Q: A looping stretch of the target, a cold-shock protein from the Bacteroidota/Chlorobiota group, places an arginine beside a patch of phenylalanines.

The target is: MQKGKLKFFDTSRGFGFIEPLDGGEDVFLHANNLAGMTSGEDLRDGQTIEYETEETEKGLSALNASPAEEAGGVR

The starting nanobody is: QVQLQESGGGLVQPGSSLRLSCAASGFTFDDAVEHWVRQAPGKGPEWVSIISVVSGHTNYATSVKGRFSISRDNPSKTLYLQMNSLRPEDSAVYYCARTDILDDSSGDPVRGRSYRGQGTQVTVSS

Predicted starting complex, target first:
């Protein structure tokens, strides 16, 4: 399980990028790899995301991604 | 093929502004994310700002939010970084970068090739 900050998530295209907290290259996030209860519309820029990584020919991709903690603007 | 060339760096005093430019050529796809990364001596690369070419969505690293502004002139394919209220800790080589966003056979977005320019030096000191 790794953590990173969401650089952005484009809900119209269904993808985004995560900046790993421990450094390294950005991690590509496809909407289909969000954990089952997480929707792309629930994601916010700068939000901490927990995820697993898969190394592909084009770089790192996220698996089973979800918010690490949802505390900010939700009551 | 794809070439990115940064310009606009220089030596300035604290509190000054600079605008960096990144001229892009040679790509055949219009869908991409473009961003600025900087690297100071003795530090690893630090992401600065990102823009989605199609949606115009932007985001910034906490360290520069409120002081820097990313923009793109889509007709000229030129990426900009407006840097205001510069501080000595902003001194670094600034790189522009681009990652193409492609569609697979089902229309789902997939990561394409990534490109980075040669960098432009920004030095903030009195």
């Amino acid at each position: 399980m790794q953590k990173g900050k969401l650089k952005f998530f484009d809900t119209s295209r269904g993808f985004g990028f995560i900046e790993p907290l421990d450094g390294g290259e950005d991690v590509f996030l496809h909407a289909n790899n969000l954990a089952g209860m997480t929707s792309g519309e629930d994601l916010r820029d700068g939000q901490t995301i927990e995820y697993e990584t898969e190394e592909t020919e084009k770089g790192l991709s996220a698996l089973n991604a979800s918010p690490a903690e949802e505390a900010g603007g939700v009551r | 093929q794809v070439q990115l060339q940064e310009s606009g760096g220089g030596l300035v005093q604290p509190g000054s502004s600079l605008r960096l430019s990144c001229a892009a050529s040679g790509f055949t796809f219009d869908d991409a994310v473009e961003h600025w990364v900087r690297q100071a001596p003795g530090k690893g690369p630090e992401w600065v700002s990102i823009i989605s070419v199609v949606s115009g969505h932007t985001n910034y690293a906490t360290s520069v939010k409120g002081r820097f502004s990313i923009s793109r002139d889509n007709p000229s394919k030129t990426l900009y970084l407006q840097m205001n209220s510069l501080r000595p800790e902003d001194s670094a080589v600034y790189y522009c970068a681009r990652t193409d966003i492609l569609d697979d056979s089902s229309g789902d977005p997939v990561r394409g090739r990534s490109y980075r320019g040669q960098g432009t030096q920004v030095t903030v000191s009195s």

How do they meet?

A: Every structure and effect on binding here comes from computation, not experiment. With each chain numbered sequentially, binder V33, I50 and I101 cover target F8, F15 and F17. Binder D31 and D103 pair with the target's arginine, R13, while binder R111 hydrogen-bonds to the backbone of target D26 and L60.

Q: How does predicted affinity change with the binder mutations H57K/D103Y?

A: It holds about steady, so the start remains the running best. K57 trades contacts with target F8 and D45 for a hydrogen bond to the F9 backbone. Y103 replaces the salt bridge to target R13 with a hydrogen bond. Gains and losses may cancel.

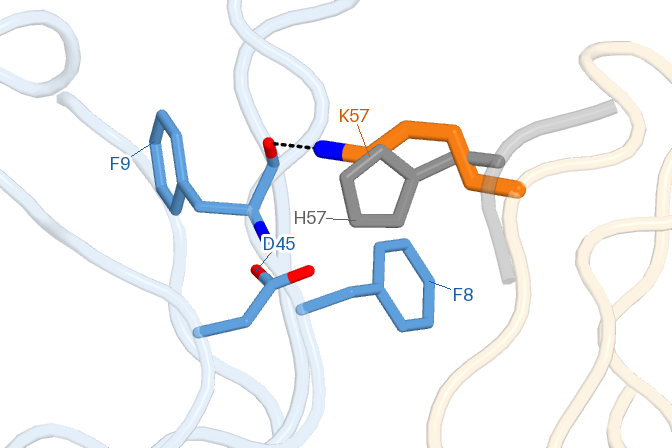
H57K is shown with the old side chain gray, the new one orange, and target F8, F9 and D45 blue. In every panel, a dashed line is a polar contact in that particular model; the discussion ignores those that don't recur across predictions.

Q: Is S52R/P109T/R111G predicted to bind more tightly than the running best?

A: No, far less tightly. Binder P109 lies against target R13, F15 and H30, and glycine cannot supply R111's side-chain hydrogen bonds. The variant has no reliable placement, however, so its new contacts are unknown.

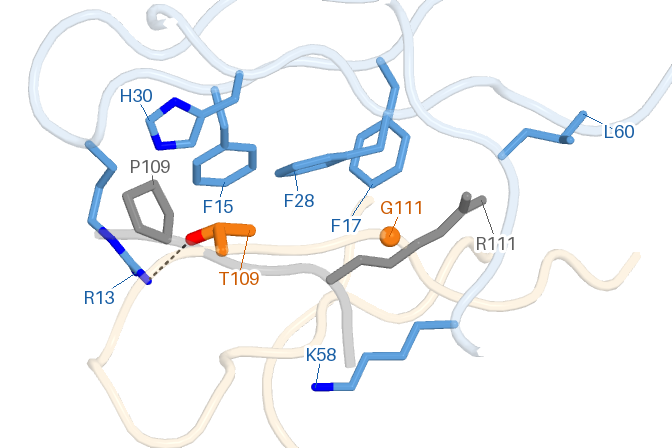
R111G and P109T are shown with target R13, F15, F28, H30 and K58.

Q: Would I50V/S52E be expected to disrupt binding?

A: No, it enhances predicted binding and becomes the running best. In CDR2, V50 keeps target F8 but releases K7. Where serine only grazes the target, E52 rests on F8 and D10 and forms a salt bridge with R13, which plausibly outweighs repulsion from D10. Binder D103 loses its bridge to R13, while R111 gains one to target D26.

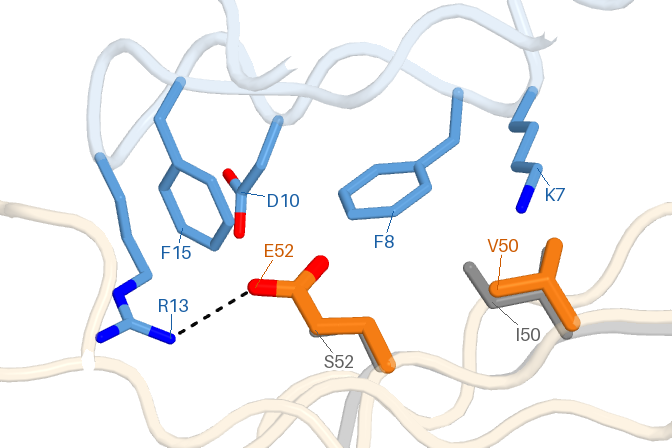
S52E and I50V are shown with target K7, F8, D10 and R13.

Q: Rank S55G/R113E against the running best: which binds more strongly?

A: The variant is predicted to be stronger and is carried forward. Binder position 55 stays at the fringe. At 113, an arginine lying against the likewise positive target K58 becomes a glutamate that forms a salt bridge with it, the likelier source of the gain.

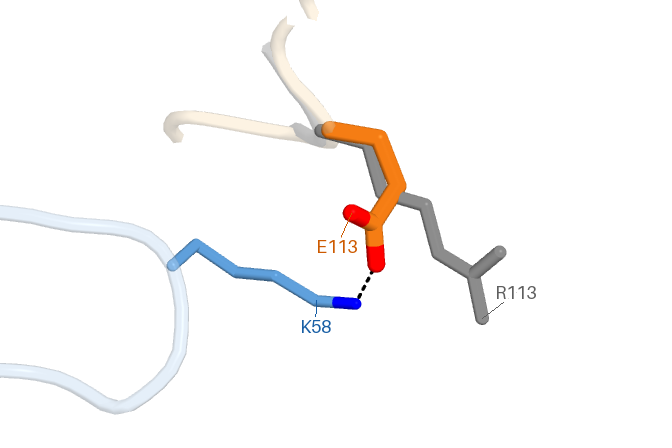
R113E is shown with target K58.

Q: What happens to predicted affinity with H35A/H57K/R111L?

A: It falls sharply, and no dependable pose emerges. Binder H35 makes little contact and H57 touches target F8 and D10. The main suspect is R111L, since leucine can neither pair with target D26 nor donate arginine's hydrogen bonds.

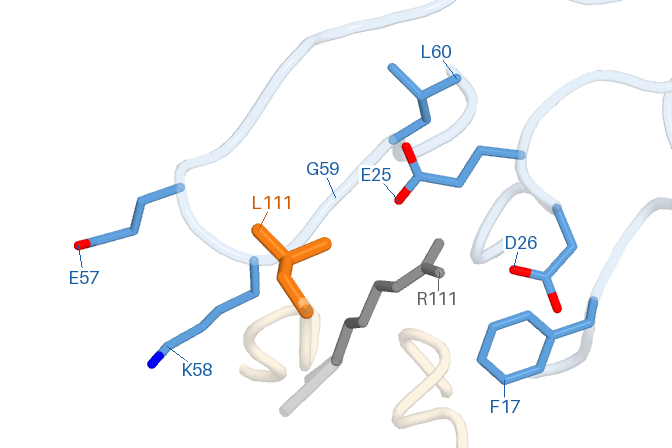
R111L is laid onto the earlier pose, beside target D26, K58, G59 and L60.

Q: Does the double reversion E52S/E113R bind more tightly in the model?

A: No, less tightly. S52 keeps only target F8, and R113 hardly reaches target K58. Both positions lose their salt bridges, which suggests that the charge pairs help without showing which matters more.

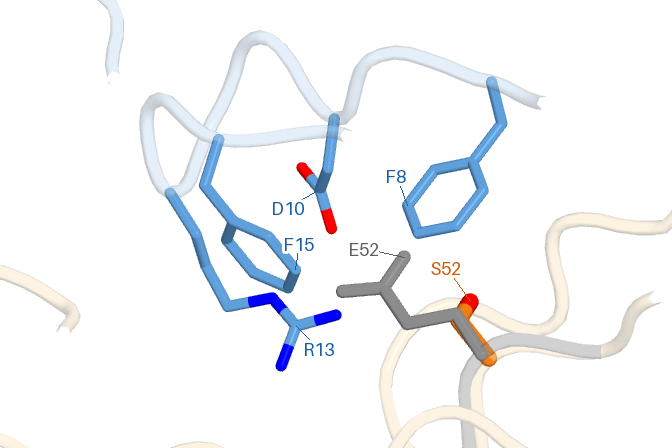
E52S is shown with target F8, D10, R13 and F15.

Q: Would E52D/R111P disrupt binding?

A: Yes, predicted binding is badly disrupted. D52 still bridges to target R13, but P111 retains only target F28, losing the D26 salt bridge and the hydrogen bonds to the D26, K58 and L60 backbone. Proline has no donor to offer and may also reshape CDR3.

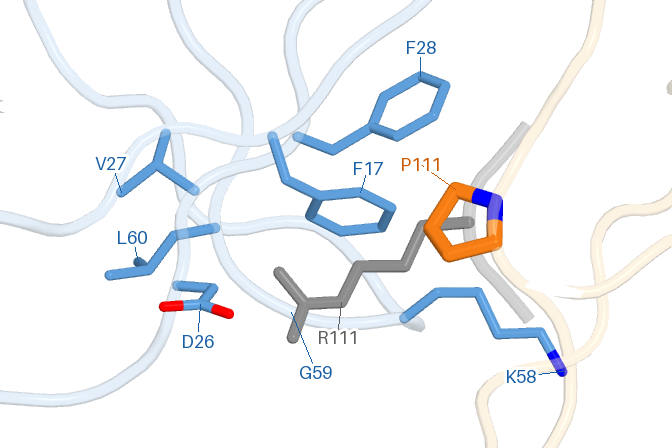
R111P is shown with target D26, F28, K58 and L60.

Q: Which is stronger, V50I/P109W or the running best?

A: The running best is predicted to bind more strongly. I50 regains target K7, and W109 swaps target H30 for R13 while keeping F15. Binder R111 also loses its salt bridge, so the added bulk may unsettle neighbouring contacts.

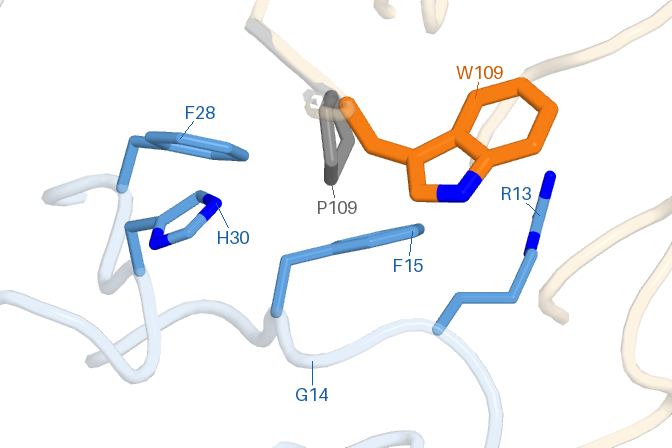
P109W is shown with target R13, F15 and H30.

Q: Describe the change in predicted affinity from E52D/L102G/E113R.

A: It falls. The shorter D52 keeps its bridge to target R13 but stops packing against D10 and F15, and R113 cannot pair with target K58. Binder position 102 has no stable contact either way, so the other two changes offer the readier explanation.

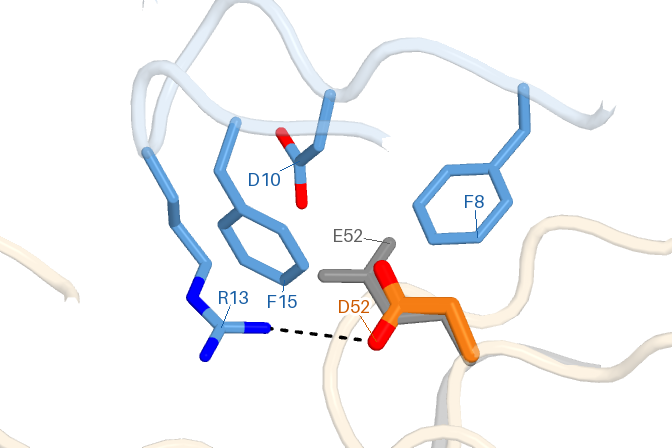
E52D is shown with target F8, D10, R13 and F15.

Q: Is E52R/R111G modelled as binding more tightly?

A: No, far less tightly, and the pose shifts. R52 pairs with target D10 but brings positive charge near R13, while G111 only skims the surface that arginine grips. New contacts, including binder D103 with target R13, apparently cannot compensate.

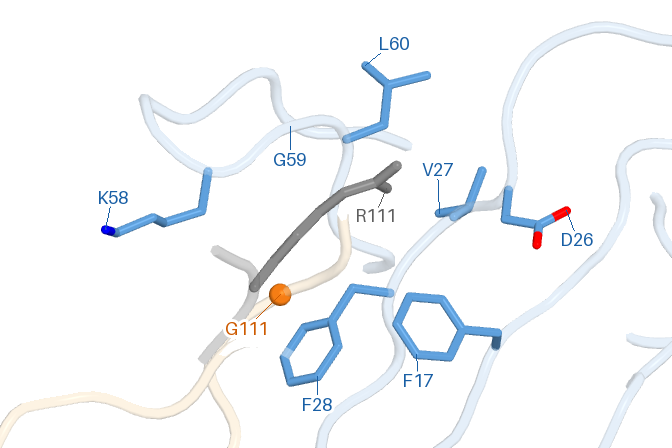
R111G is shown with target F17, D26, F28 and K58.

Q: Would V50I/H57R weaken binding?

A: Yes, predicted binding weakens. I50 adds target K7, and R57 gains a salt bridge to target D10 but leaves F8. Histidine's packing against that ring may be worth more than the bridge, though I50 could also contribute to the loss.

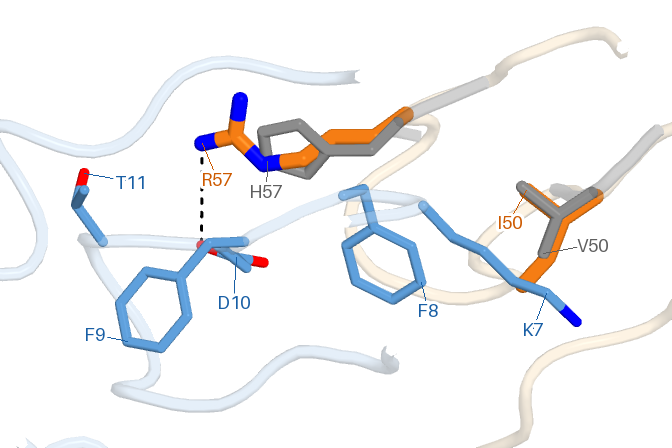
H57R and V50I are shown with target K7, F8 and D10.

Q: How does V33L/N59D rank against the running best?

A: The running best is predicted to be far stronger. L33 touches the same three target phenylalanines as valine. D59 loses asparagine's hydrogen bond to the target K7 backbone and sits near target D45, probably repelling it. Binder E52 also leaves target F8, and R111 loses its salt bridge.

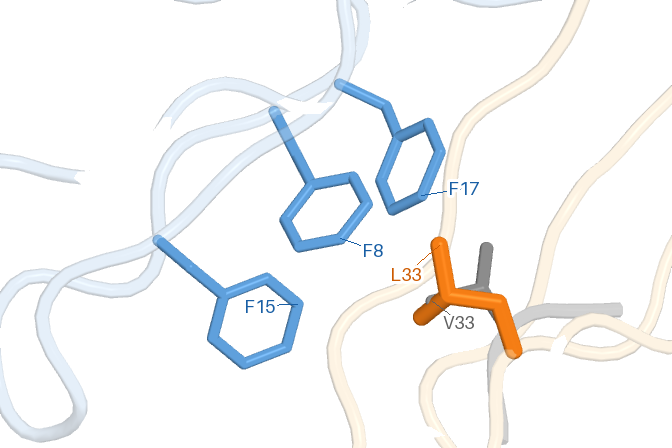
V33L is shown with target F8, F15 and F17.

Q: How does predicted affinity respond to V110Y/G112L?

A: It drops steeply, with no trustworthy pose. The original residues only brush target F28 and K58, so lost contacts do not explain this. They flank binder R111, where larger side chains might distort the loop.

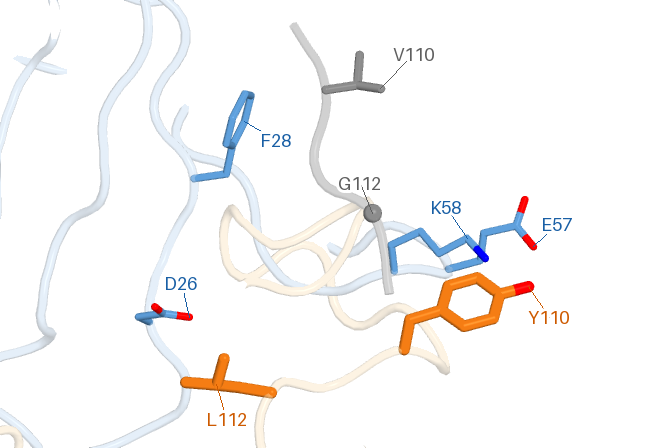
V110Y and G112L are laid onto the earlier pose, beside target D26, F28, E57 and K58.

Q: Is V33L/V54I/E113D expected to bind more tightly?

A: No, less tightly. I54 still touches target R13 and D113 still pairs with target K58, but L33 loses target F15. Binder R111 loses its salt bridge in both trials containing V33L, hinting that leucine fits the aromatic patch less well.

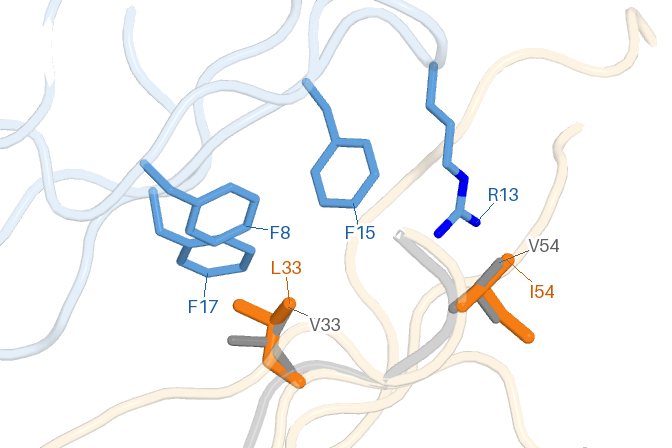
V33L and V54I are shown with target F8, R13, F15 and F17.

Q: Would E52P/E113R disrupt binding?

A: Yes, severely, according to the prediction. These positions lose their bridges to target R13 and K58, and binder V54 and H57 lose their packing too. The drop exceeds that of E52S/E113R, suggesting that proline additionally distorts CDR2.

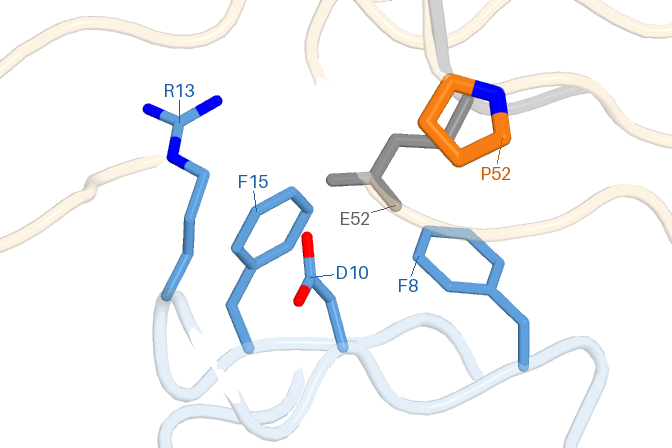
E52P is shown with target F8, D10, R13 and F15.

Q: Rank E52G/R111I against the running best.

A: The running best is predicted to bind far more strongly, and the variant cannot be placed with confidence. Neither new residue is charged, so their salt bridges to target R13 and D26 are presumably gone, along with arginine's hydrogen bonds.

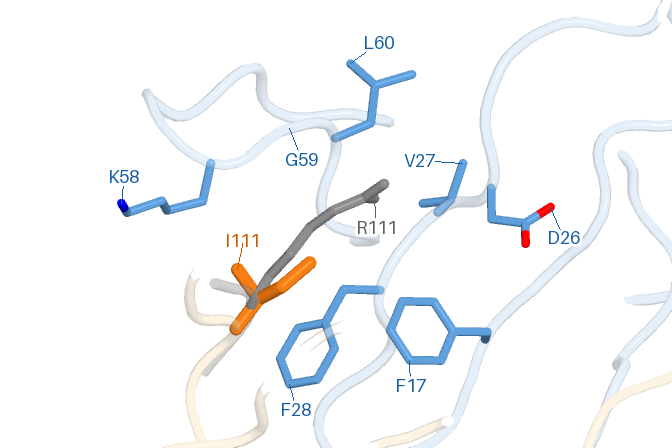
R111I is shown with target D26, F28, K58 and L60.

Q: What does V54I/L102D/P109Y do to predicted affinity?

A: It rises, making this the running best. I54 stays on target R13, D102 makes no lasting contact, and Y109 exchanges target H30 for R13 while keeping F15. An aromatic ring can pack well against arginine, but tryptophan touches the same residues in a losing variant. The contacts therefore do not settle which mutation helps.

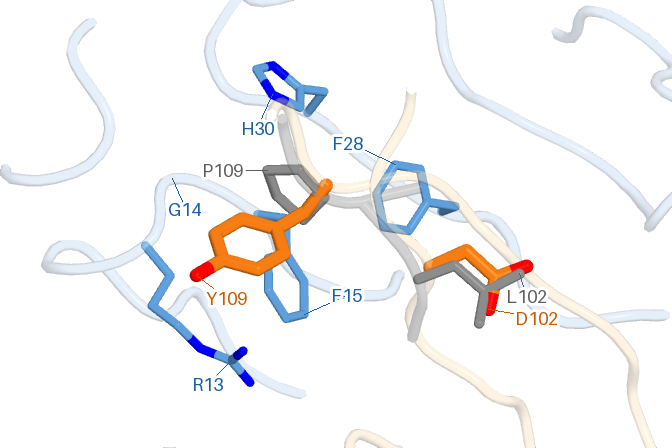
P109Y and L102D are shown with target R13, F15 and H30.

Q: On this background, is E52D/R111P predicted to bind more tightly?

A: No, far less tightly again. D52 keeps its bridge to target R13, while P111 holds only target F28. Binder V50 and D108 pick up target K7 and H30, but these seem a poor substitute for arginine's polar network.

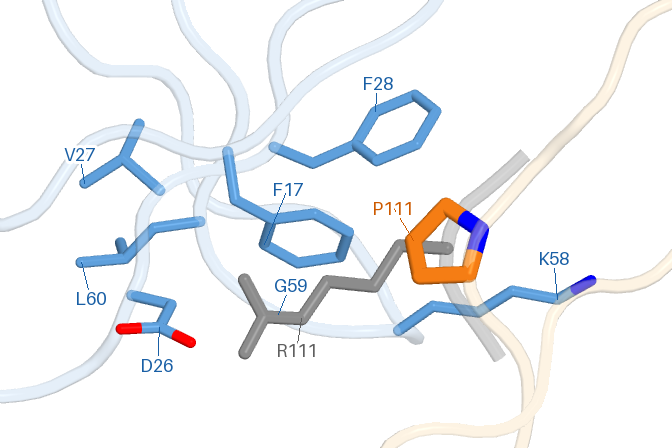
R111P is shown with target D26, F28, K58 and L60.

Q: Would E52D/D102E impair binding?

A: Yes, predicted binding is weaker. D52 retains target F8 and the R13 bridge but no longer packs against D10, though their like charges stay close. E102 merely grazes target K58. Glutamate's extra reach at 52 may matter, but this trial does not isolate it.

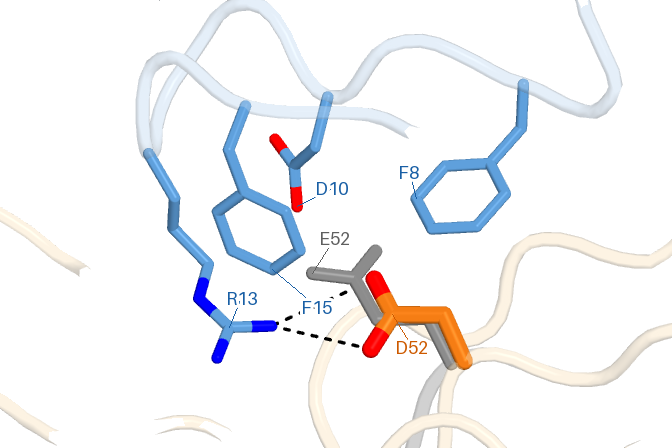
E52D is shown with target F8, D10, R13 and F15.

Q: Which design comes out best overall?

A: The one carrying I50V/S52E/V54I/S55G/L102D/P109Y/R113E. It is predicted to bind far better than the start, with moderate confidence in its modelled interface.

Its sequence is: QVQLQESGGGLVQPGSSLRLSCAASGFTFDDAVEHWVRQAPGKGPEWVSVIEVIGGHTNYATSVKGRFSISRDNPSKTLYLQMNSLRPEDSAVYYCARTDIDDDSSGDYVRGESYRGQGTQVTVSS

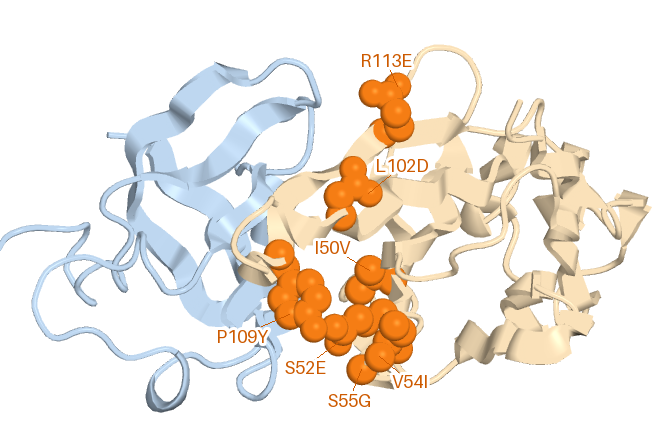
The final complex shows the target pale blue, the binder pale orange and the side chains that differ from the start as orange spheres.

Q: What does this target want from a binder?

A: The predictions favor compact hydrophobic cover for target F8, F15 and F17, supplied by binder V33, V50 and I101, with H57 also on F8. Around that patch they favor complementary charges: binder D31 and E52 for target R13, and E113 for target K58. Binder I54 and Y109 add packing against R13, and N59 bonds to the target K7 backbone.

Above all, they favor arginine at binder 111, which combines a salt bridge, packing and hydrogen bonds to the target backbone. Every variant replacing it fares far worse, although each carries other mutations too. With the same caveat, the predictions argue against shortening E52 or reversing its charge, restoring arginine at 113, placing aspartate at 59 or leucine at 33, and adding bulk on both sides of R111.